Antibody mutations at the surface of NIF3

The starting antibody Fv covered a helical patch and the neighboring strands of NGG1p interacting factor NIF3, from the Cyanobacteriota/Melainabacteria group. All structures here were computed, and every reported effect came from a model's assessment of the interface, not from a measurement.

Target, possibly one domain of the protein: MTKQRNYKLVVFVPQSHLELVRIALCKAGAGQIGKKYDNCTFMSPGIGTFQPLKGVKPFLGRQGKIERVGEARLETIVPANKIKKIIAAMKKVHPYEEAAYDVYKLENY

Starting Fv: VH: QVQLQQSGAELVRPGTSVKMSCKAAGYFFAMYSMGWIKQRPGHGLEWIGDINPANGKTNYNEKFKVKATLTADTSSVTAYMQLSSLTSEDSAIYYCTRKLFRFNEYWGQGTLVTVSA VL: DIVMTQSPSSLAMSVGQKVTLSCKSSQSLTLPEVDLDALAWYQQKPGQSPKMLVYFASNRYSGVPDRFIGSGSGTDFTLTISSVQAEDLADYFCQQGDKTPSTFGAGTKLELK

This is the structural model for those sequences.
């Protein structure tokens, strides 16, 4: 049988949309561990920072000022063959046009 | 454990203002928006507005936009609502809530405001 | 504004009976990108503040007994209590979270016979 590659998807999301994004990820196939567990995610609270650069019309904060926002680090396991579908589902419900997320390759042991 | 402790009952005169507080504990205050809900017998529950404590951004029900002013102070871990130009219609129980999406996950015990002449 | 209509306005039941509470919205509450309905249910016991029972129409909130079951979609929603207990004596409210301003139903009062 062909081994399934898995990724760790990490999404940074404001609290207002955390549960909505979690549900969207899992509906699209995230958070499955074998055939036994579904909806497997981990969430940690945090403070994100960013600084809008010159020439950007700020939608949040001020140009040249470091902004601090409360948000969650939402992470889950994702099959490699579903990663694009899952990222697309996340983007549809994420409140920011430029959602912050990272994809990490996972080792199989 | 999440706690929302609201300030005590207020007996006030028409035309005045009142400012009530909602002190949070047991969670990362700046992480969650704080909502405010009015409850009057015969008029049910009404959403007043909410505030993001991290940046002070507010969203108001248009019905209450002139009536209510929401603020938050992260150093004291407290959200506030001021009601202005009080009338008998403002006599109610007011709840602060911790938001989950646009729903109300945790509720304070309520602050009774009585407006009488 | 989205109008939320609850029925019945009050209901008297015996312990152990099945209760079905209705909540209807004046327009669909479906969030099309995720096929979820922006509807919550709350319980308010006499002298207490409300408590969340259900969110997104059918997700039972943490710590809520299994006898509370939310269902429905679009404009028609139901809260079912499969076997009523004495402690379930309360007012029950639905709330939509789809459009600003967020609005509540007028409530259903559940009483014991």
């Amino acid at each position: 049988m062909t081994k399934q590659r898995n990724y760790k998807l990490v999404v940074f999301v404001p609290q207002s949309h955390l549960e909505l994004v979690r549900i969207a990820l899992c509906k699209a196939g995230a958070g499955q561990i074998g055939k036994k567990y579904d909806n497997c995610t981990f969430m940690s609270p945090g403070i994100g920072t960013f600084q809008p650069l010159k020439g950007v019309k700020p939608f949040l904060g001020r140009q040249g000022k470091i902004e601090r926002v409360g948000e969650a680090r939402l992470e889950t396991i994702v099959p490699a063959n579903k990663i694009k579908k899952i990222i697309a589902a996340m983007k549809k419900v994420h409140p920011y046009e430029e959602a912050a997320y990272d994809v990490y390759k996972l080792e199989n042991y | 454990q999440v706690q929302l402790q609201q300030s005590g009952a207020e007996l006030v005169r028409p035309g005045t203002s009142v400012k009530m507080s909602c002190k949070a504990a047991g969670y990362f205050f700046a992480m969650y928006s704080m909502g405010w809900i009015k409850q009057r017998p015969g008029h049910g529950l009404e959403w007043i507005g909410d505030i993001n404590p991290a940046n002070g951004k507010t969203n108001y029900n248009e019905k209450f936009k002139v009536k209510a002013t929401l603020t938050a102070d992260t150093s004291s871990v407290t959200a506030y609502m001021q009601l202005s130009s009080l009338t008998s219609e403002d006599s109610a129980i007011y709840y602060c809530t911790r938001k989950l999406f646009r729903f109300n996950e945790y509720w304070g015990q309520g602050t009774l405001v009585t407006v009488s002449a | 504004d989205i109008v939320m209509t609850q029925s019945p306005s009050s209901l008297a039941m015996s312990v152990g009976q099945k209760v079905t509470l209705s909540c209807k919205s004046s327009q669909s509450l479906t969030l099309p990108e995720v096929d979820l309905d922006a509807l919550a249910w709350y319980q308010q016991k006499p002298g207490q503040s409300p408590k969340m029972l259900v969110y997104f129409a059918s997700n039972r909130y943490s710590g809520v007994p299994d006898r509370f079951i939310g269902s429905g979609s679009g404009t028609d929603f139901t809260l079912t209590i499969s076997s009523v207990q004495a402690e379930d004596l309360a007012d029950y409210f639905c709330q939509q979270g789809d459009k600003t301003p967020s609005t509540f139903g007028a409530g259903t009062k559940l009483e014991l016979k």

Numbering runs sequentially along each chain, not by an antibody scheme. Binder residues are marked heavy or light, and all others belong to the target. Initially the light chain lay against the helical residues Glu19, Leu20, Ile23, Ala24, Lys27, Lys92 and Val93, while the heavy chain reached Gln15, Glu19 and the strand residues Pro45, Gly70 and Glu71. Each candidate was made from, and compared with, the best design so far, called the incumbent.

1. Tyrosine in place of light Asn59 gave a better predicted binder. The CDR-L2 asparagine had made no lasting contact, whereas the tyrosine rested against Ile23. Its ring probably helped by covering more of that hydrophobic side chain. This candidate became the incumbent.

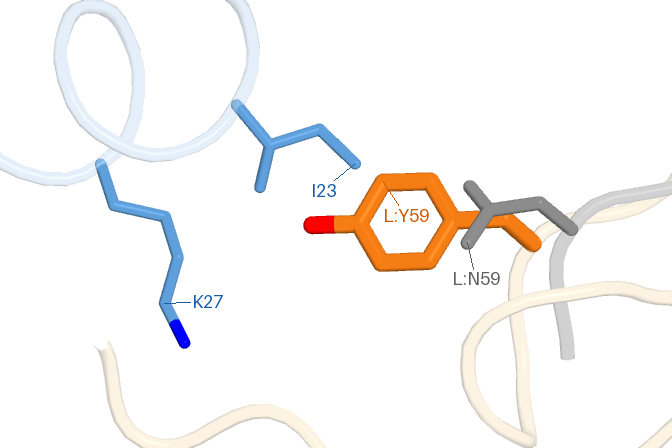
Tyrosine in place of light Asn59 near Ile23 and Lys27, with the old side chain gray, the new one orange and target residues blue. Here and below, any dashes link polar atoms that lie close in one sampled model; the text follows the consensus of the predictions, so the two can differ.

2. With lysine in place of light Val34 and serine in place of light Leu36, the modelled interface deteriorated sharply. In CDR-L1, the valine had nestled against Leu20, Ala24 and Val93, its backbone hydrogen-bonded to Lys27, and the leucine had met Ile23. The lysine kept none of this and the serine only grazed Leu20. Polar side chains likely suited this greasy patch poorly, and new contacts elsewhere did not rescue the pair, which was dropped.

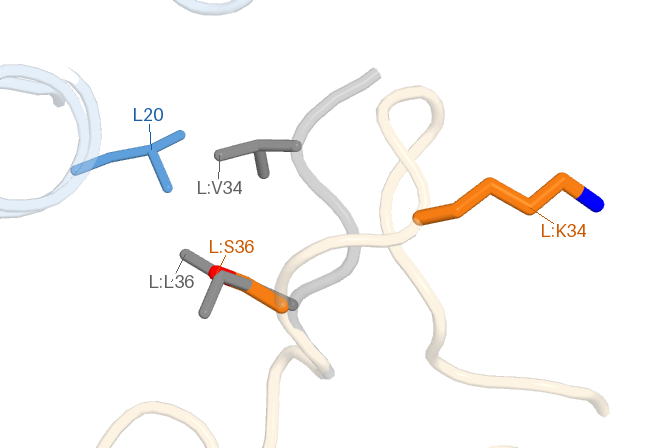
Lysine in place of light Val34 and serine in place of light Leu36 near Leu20, with the old binder laid onto the new pose.

3. Aspartate in place of both heavy Ser33 and heavy Lys99, with leucine in place of light Phe56, was strongly disfavored by the calculation. Heavy Ser33 had brushed Gln15, the backbone of heavy Lys99 had bonded to it, and light Phe56 had covered Leu20 and Ile23. The mutant could not be placed reliably, so its contacts were unknown. Added negative charge or the lost ring may have been responsible. The incumbent stayed.

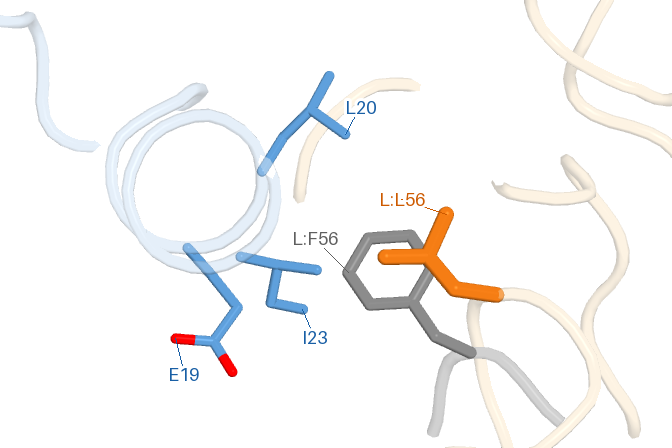
Leucine in place of light Phe56, shown with Glu19, Leu20 and Ile23.

4. Histidine in place of heavy Ser33, tryptophan in place of light Leu36 and valine in place of light Tyr59 made a much poorer predicted binder. Both original light residues had touched Ile23, and the serine had been at the edge of Gln15. No trustworthy binding geometry emerged. Crowding by the larger rings or reduced cover for Ile23 were possible causes, and none of these mutations was kept.

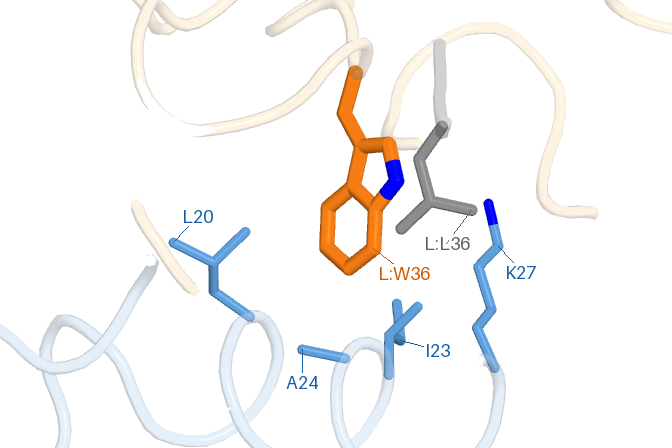
Tryptophan in place of light Leu36, shown with Leu20, Ile23, Ala24 and Lys27.

5. Valine in place of heavy Met31 left predicted binding essentially unchanged. The CDR-H1 methionine had spanned Pro45, Gly70 and Glu71. The shorter, branched valine gave up Glu71 but added Gln15, Gly46 and Ile47, and heavy Asn55 gained a hydrogen bond to the Arg68 backbone. Either hydrophobic side chain apparently fitted, and the incumbent remained.

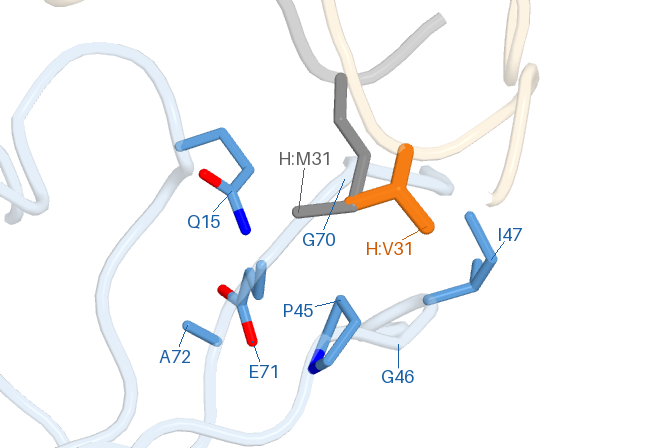
Valine in place of heavy Met31, shown with Gln15, Pro45, Gly46, Ile47, Gly70 and Glu71.

6. Valine in place of heavy Met31, combined with tyrosine in place of both heavy Lys57 and heavy Phe101, was computed to be favorable. In CDR-H2, heavy Lys57 had been unengaged, but its replacement lay against Leu60, Gly61 and Glu67 and hydrogen-bonded to Glu67. Heavy Tyr101, like the phenylalanine, only skimmed the area around Ser16 and Leu20. The valine sat much as in candidate 5, and the heavy Asn55 bond reappeared. Since valine alone had been neutral, the ring and hydroxyl of heavy Tyr57 offered the likeliest explanation, though this was not isolated. All three mutations were carried forward.

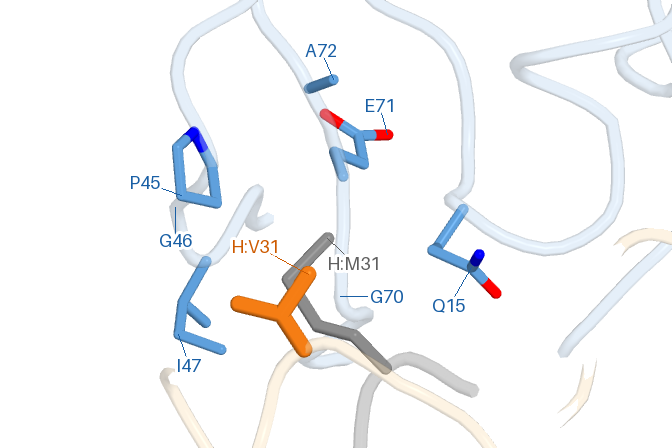
Valine in place of heavy Met31 among Gln15, Pro45, Gly46, Ile47 and Gly70.

7. The modelled interface improved with valine in place of heavy Ala54. This CDR-H2 alanine had reached only Val69, while valine also met Ile47 and Arg68, and heavy Phe28 picked up Ile47. The extra methyl groups seemed to fill spare room against the strands. This became the incumbent.

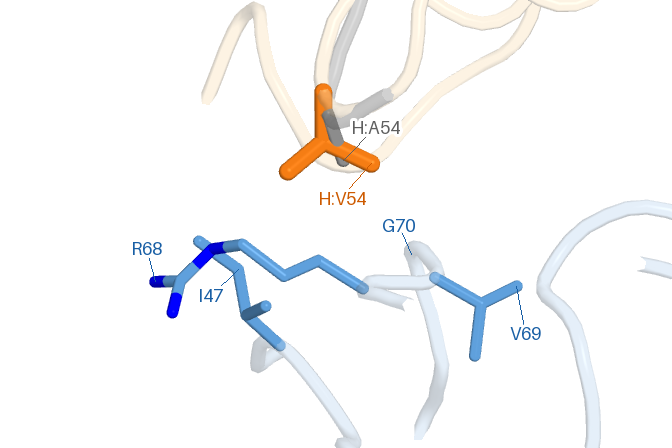
Valine in place of heavy Ala54 beside Ile47, Arg68, Val69 and Gly70.

8. Isoleucine in place of light Leu36 was computed to be neutral. It kept Ile23 and added Leu20, Ala24 and Lys27, but light Val34 lost Ala24. The isomer may have largely redistributed the packing along the helix, and it was not adopted.

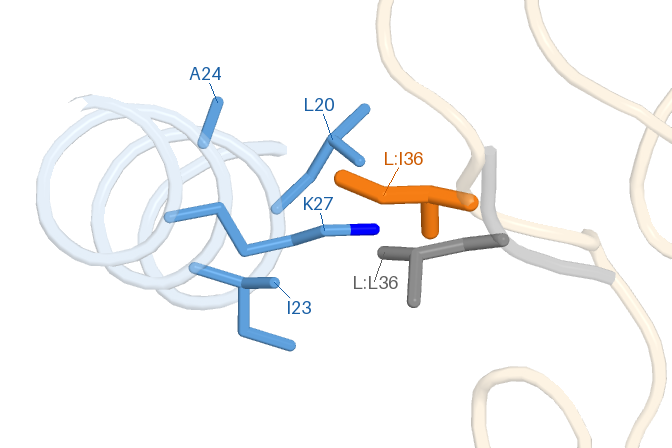
Isoleucine in place of light Leu36 beside Leu20, Ile23, Ala24 and Lys27.

9. The candidate with leucine in place of heavy Phe28 and glutamine in place of heavy Asn52 was predicted to bind more tightly. The CDR-H1 phenylalanine had covered Pro45, Gly46 and Ile47; leucine retained only Pro45, while heavy Val31 took up Ile47. In CDR-H2, the longer glutamine just reached Leu60 and Val69, where asparagine had held nothing. These contacts did not clearly explain the gain, and both mutations entered the incumbent together.

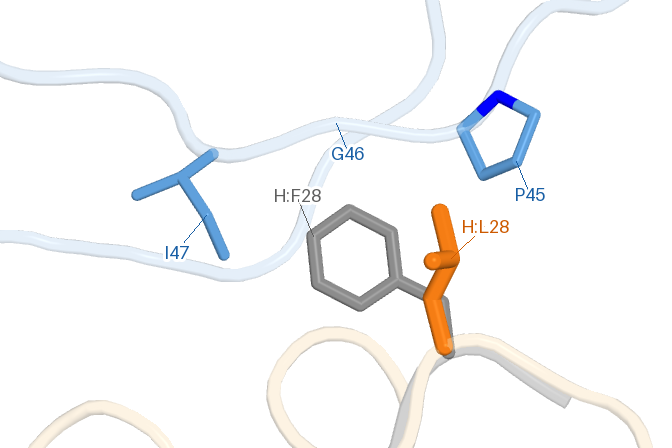
Leucine in place of heavy Phe28, shown with Pro45, Gly46 and Ile47.

10. Leucine in place of heavy Lys99, isoleucine in place of light Leu36 and glutamate in place of light Ser58 made no real difference to the calculation. Heavy 99 and light 58, both free of persistent contacts in the incumbent, now brushed Gln15 and Lys27 respectively, and the isoleucine added Leu20. Heavy Tyr101 gained a backbone-to-backbone bond with Ser16, but packing at Ile47, Pro45 and Ala24 thinned. Gains and losses perhaps cancelled, and the incumbent stood.

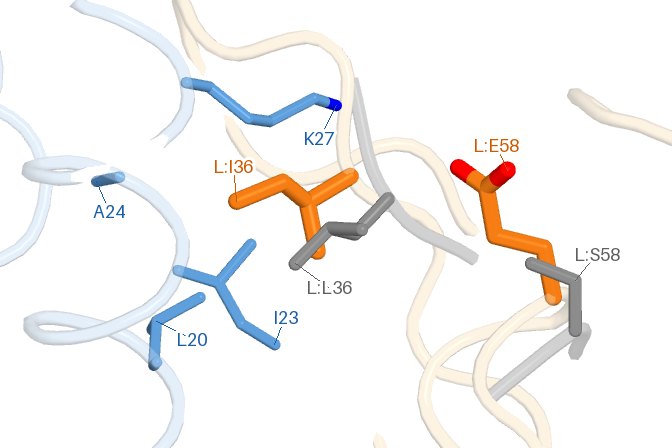
Isoleucine in place of light Leu36 and glutamate in place of light Ser58, shown with Leu20, Ile23, Ala24 and Lys27.

11. Aspartate in place of light Glu33, with isoleucine in place of light Leu36, gave a comparable predicted binder. The shorter acid still met Lys92, and the isoleucine touched Leu20 as well as Ile23. Heavy Tyr101 engaged Ser16, His17 and Leu20, while light Val34 lost Ala24 and its bond to Lys27. This looked like another even trade and was not kept.

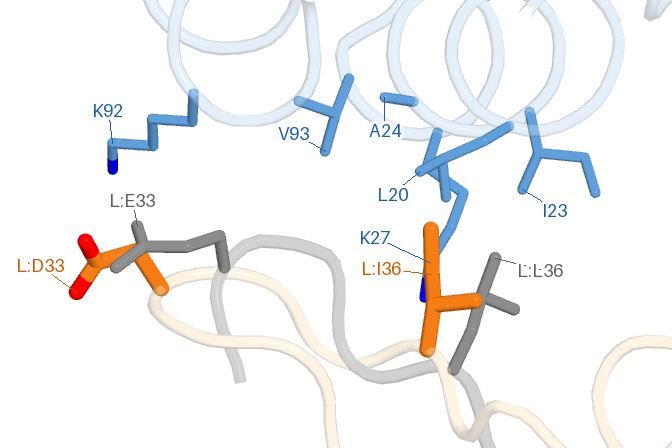
Isoleucine in place of light Leu36 and aspartate in place of light Glu33, shown with Leu20, Ile23, Ala24, Lys27, Lys92 and Val93.

12. Threonine in place of heavy Tyr57, phenylalanine in place of heavy Leu100 and leucine in place of light Tyr55 were together computed to be highly unfavorable. Heavy Tyr57 had hydrogen-bonded to Glu67, and light Tyr55, a framework residue, to Glu19. Neither replacement held on to the target, while heavy 100 stayed against Glu19. Losing the tyrosine hydroxyls that paired with these carboxylates was a plausible cause, though the effects were not separated. The incumbent was retained.

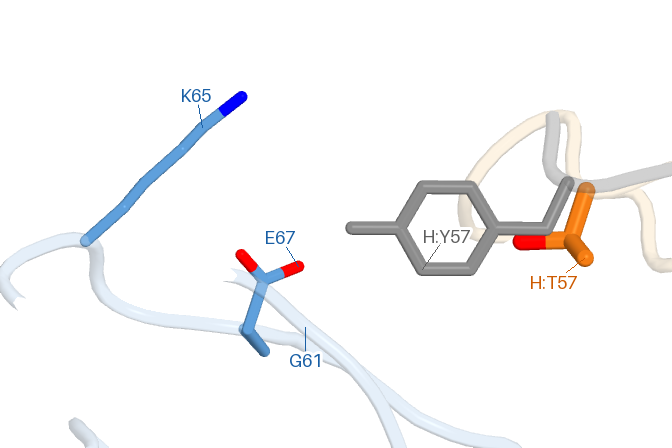
Threonine in place of heavy Tyr57, shown with Gly61, Lys65 and Glu67.

13. With aspartate in place of light Glu33 and tyrosine in place of light Asp37, the modelled interface held about level. The acid remained against Lys92, and light 37 engaged nothing before or after. Heavy Tyr101 gained Ser16 and His17 as heavy Val31 lost Ile47 and light Val34 lost Ala24. Neither mutation was carried forward.

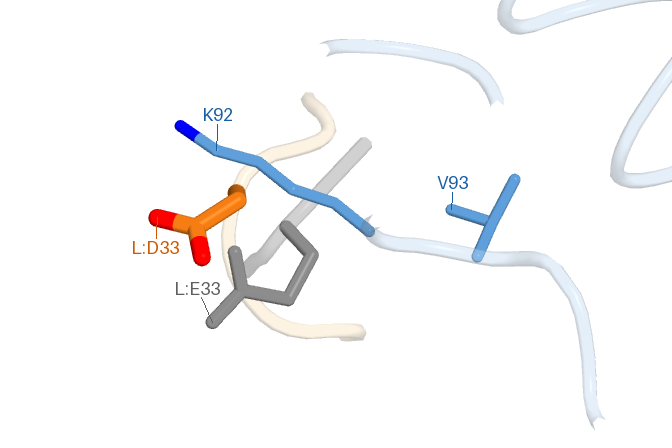
Aspartate in place of light Glu33 near Lys92 and Val93.

14. Glutamate in place of heavy Asn55, tryptophan in place of light Glu33 and phenylalanine in place of light Tyr59 produced a candidate predicted to bind more weakly. The glutamate preserved the bond to the Arg68 backbone but brought its charge close to Glu67. The tryptophan still touched Lys92, without a complementary charge, and the phenylalanine still touched Ile23. Repulsion from Glu67 was a reasonable but unproven explanation, and the set was discarded.

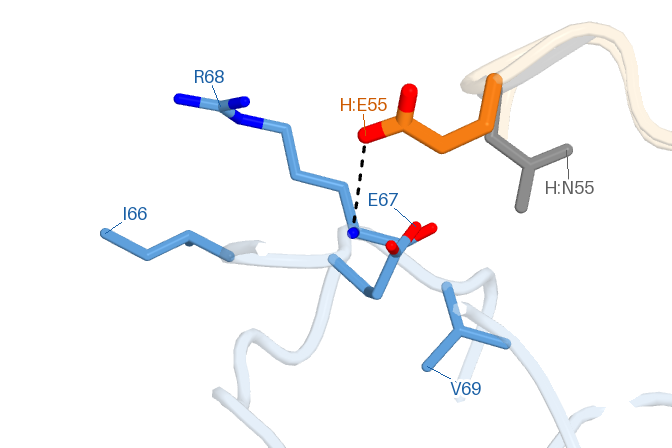
Glutamate in place of heavy Asn55 beside Ile66, Glu67, Arg68 and Val69.

15. On its own, tyrosine in place of light Asp37 was neither favored nor disfavored by the calculation. Neither side chain engaged the target, which probably explained the indifference, although heavy Val31 lost Ile47. The incumbent stayed.

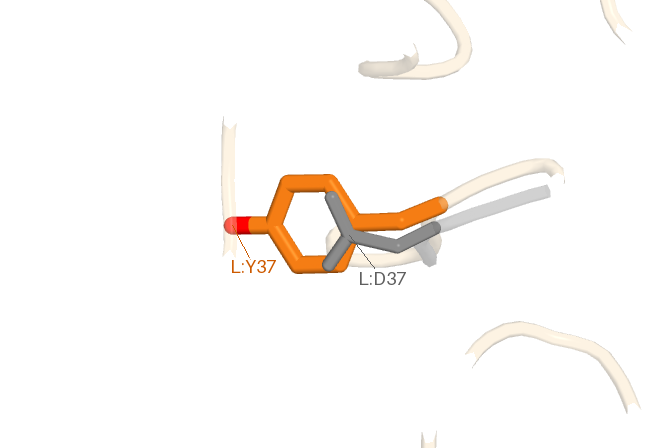
Tyrosine in place of light Asp37, with no target residue close enough to be drawn.

16. Aspartate in place of light Glu33, taken alone, left predicted affinity about the same. Both acids lay against Lys92, suggesting that this flexible lysine accommodated either length. Glutamate was retained.

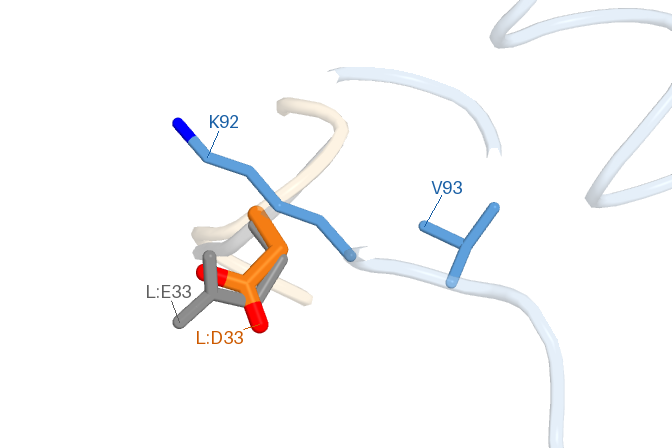
Aspartate in place of light Glu33, shown with Lys92 and Val93.

17. Isoleucine in place of both light Leu31 and light Leu36 yielded an equivalent predicted binder. Light 31 went from grazing Leu20 to resting on it, and light 36 spread from Ile23 to Leu20, Ala24 and Lys27. Heavy Tyr101 also gained contacts, but heavy Val31 lost Ile47, heavy Tyr32 lost Pro45 and light Val34 lost Ala24. Local gains again seemed offset elsewhere, and the incumbent remained.

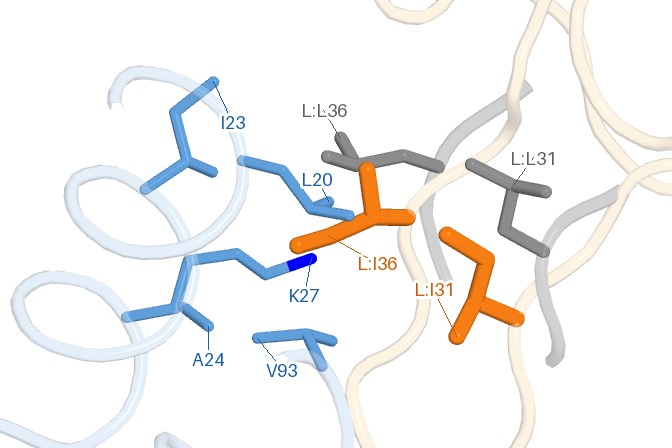
Isoleucine in place of light Leu31 and light Leu36, shown with Leu20, Ile23, Ala24, Lys27 and Val93.

The best design overall was candidate 9, a far better predicted binder than the start, with a confidently modelled interface. It carried light Tyr59 and heavy Leu28, Val31, Gln52, Val54, Tyr57 and Tyr101.

Final Fv: VH: QVQLQQSGAELVRPGTSVKMSCKAAGYLFAVYSMGWIKQRPGHGLEWIGDIQPVNGYTNYNEKFKVKATLTADTSSVTAYMQLSSLTSEDSAIYYCTRKLYRFNEYWGQGTLVTVSA VL: DIVMTQSPSSLAMSVGQKVTLSCKSSQSLTLPEVDLDALAWYQQKPGQSPKMLVYFASYRYSGVPDRFIGSGSGTDFTLTISSVQAEDLADYFCQQGDKTPSTFGAGTKLELK

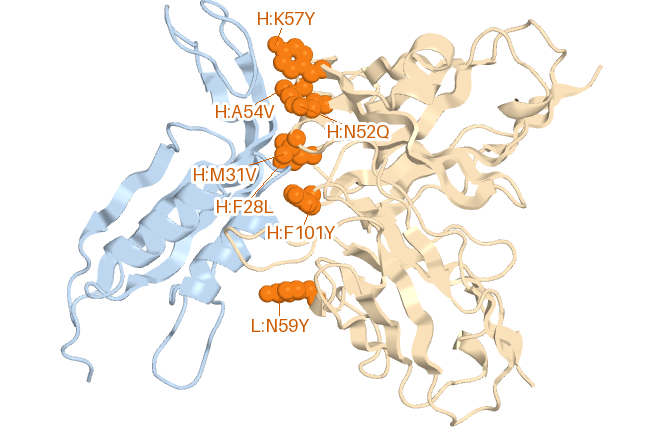
The whole final complex, with the target pale blue, the binder pale orange and side chains that differ from the start as orange spheres.

On the helical patch, the predictions favored hydrophobic cover: valine at light 34, leucine or isoleucine at light 36, and aromatic rings at light 56 and 59. The backbones of light 34 and 35 bonded to Lys27, and either acid at light 33 suited Lys92. On the strands they favored compact aliphatic residues at heavy 28, 31 and 54, with heavy Tyr32 against Gln15 and Pro45 and neutral heavy Asn55 bonding to the Arg68 backbone. Light Tyr55 and heavy Tyr57 supplied hydrogen bonds to Glu19 and Glu67, with heavy Leu100 also against Glu19. The clearest single gains were light Tyr59 and heavy Val54, both of which added nonpolar contact.

The warnings all came from combined mutations, so they were less certain. The predictions argued against polar residues at light 34 and 36, tryptophan at light 36, larger or charged residues at heavy 33, shrinking the rings at light 56 and 59, removing the glutamate-binding tyrosines, and placing an acid next to Glu67.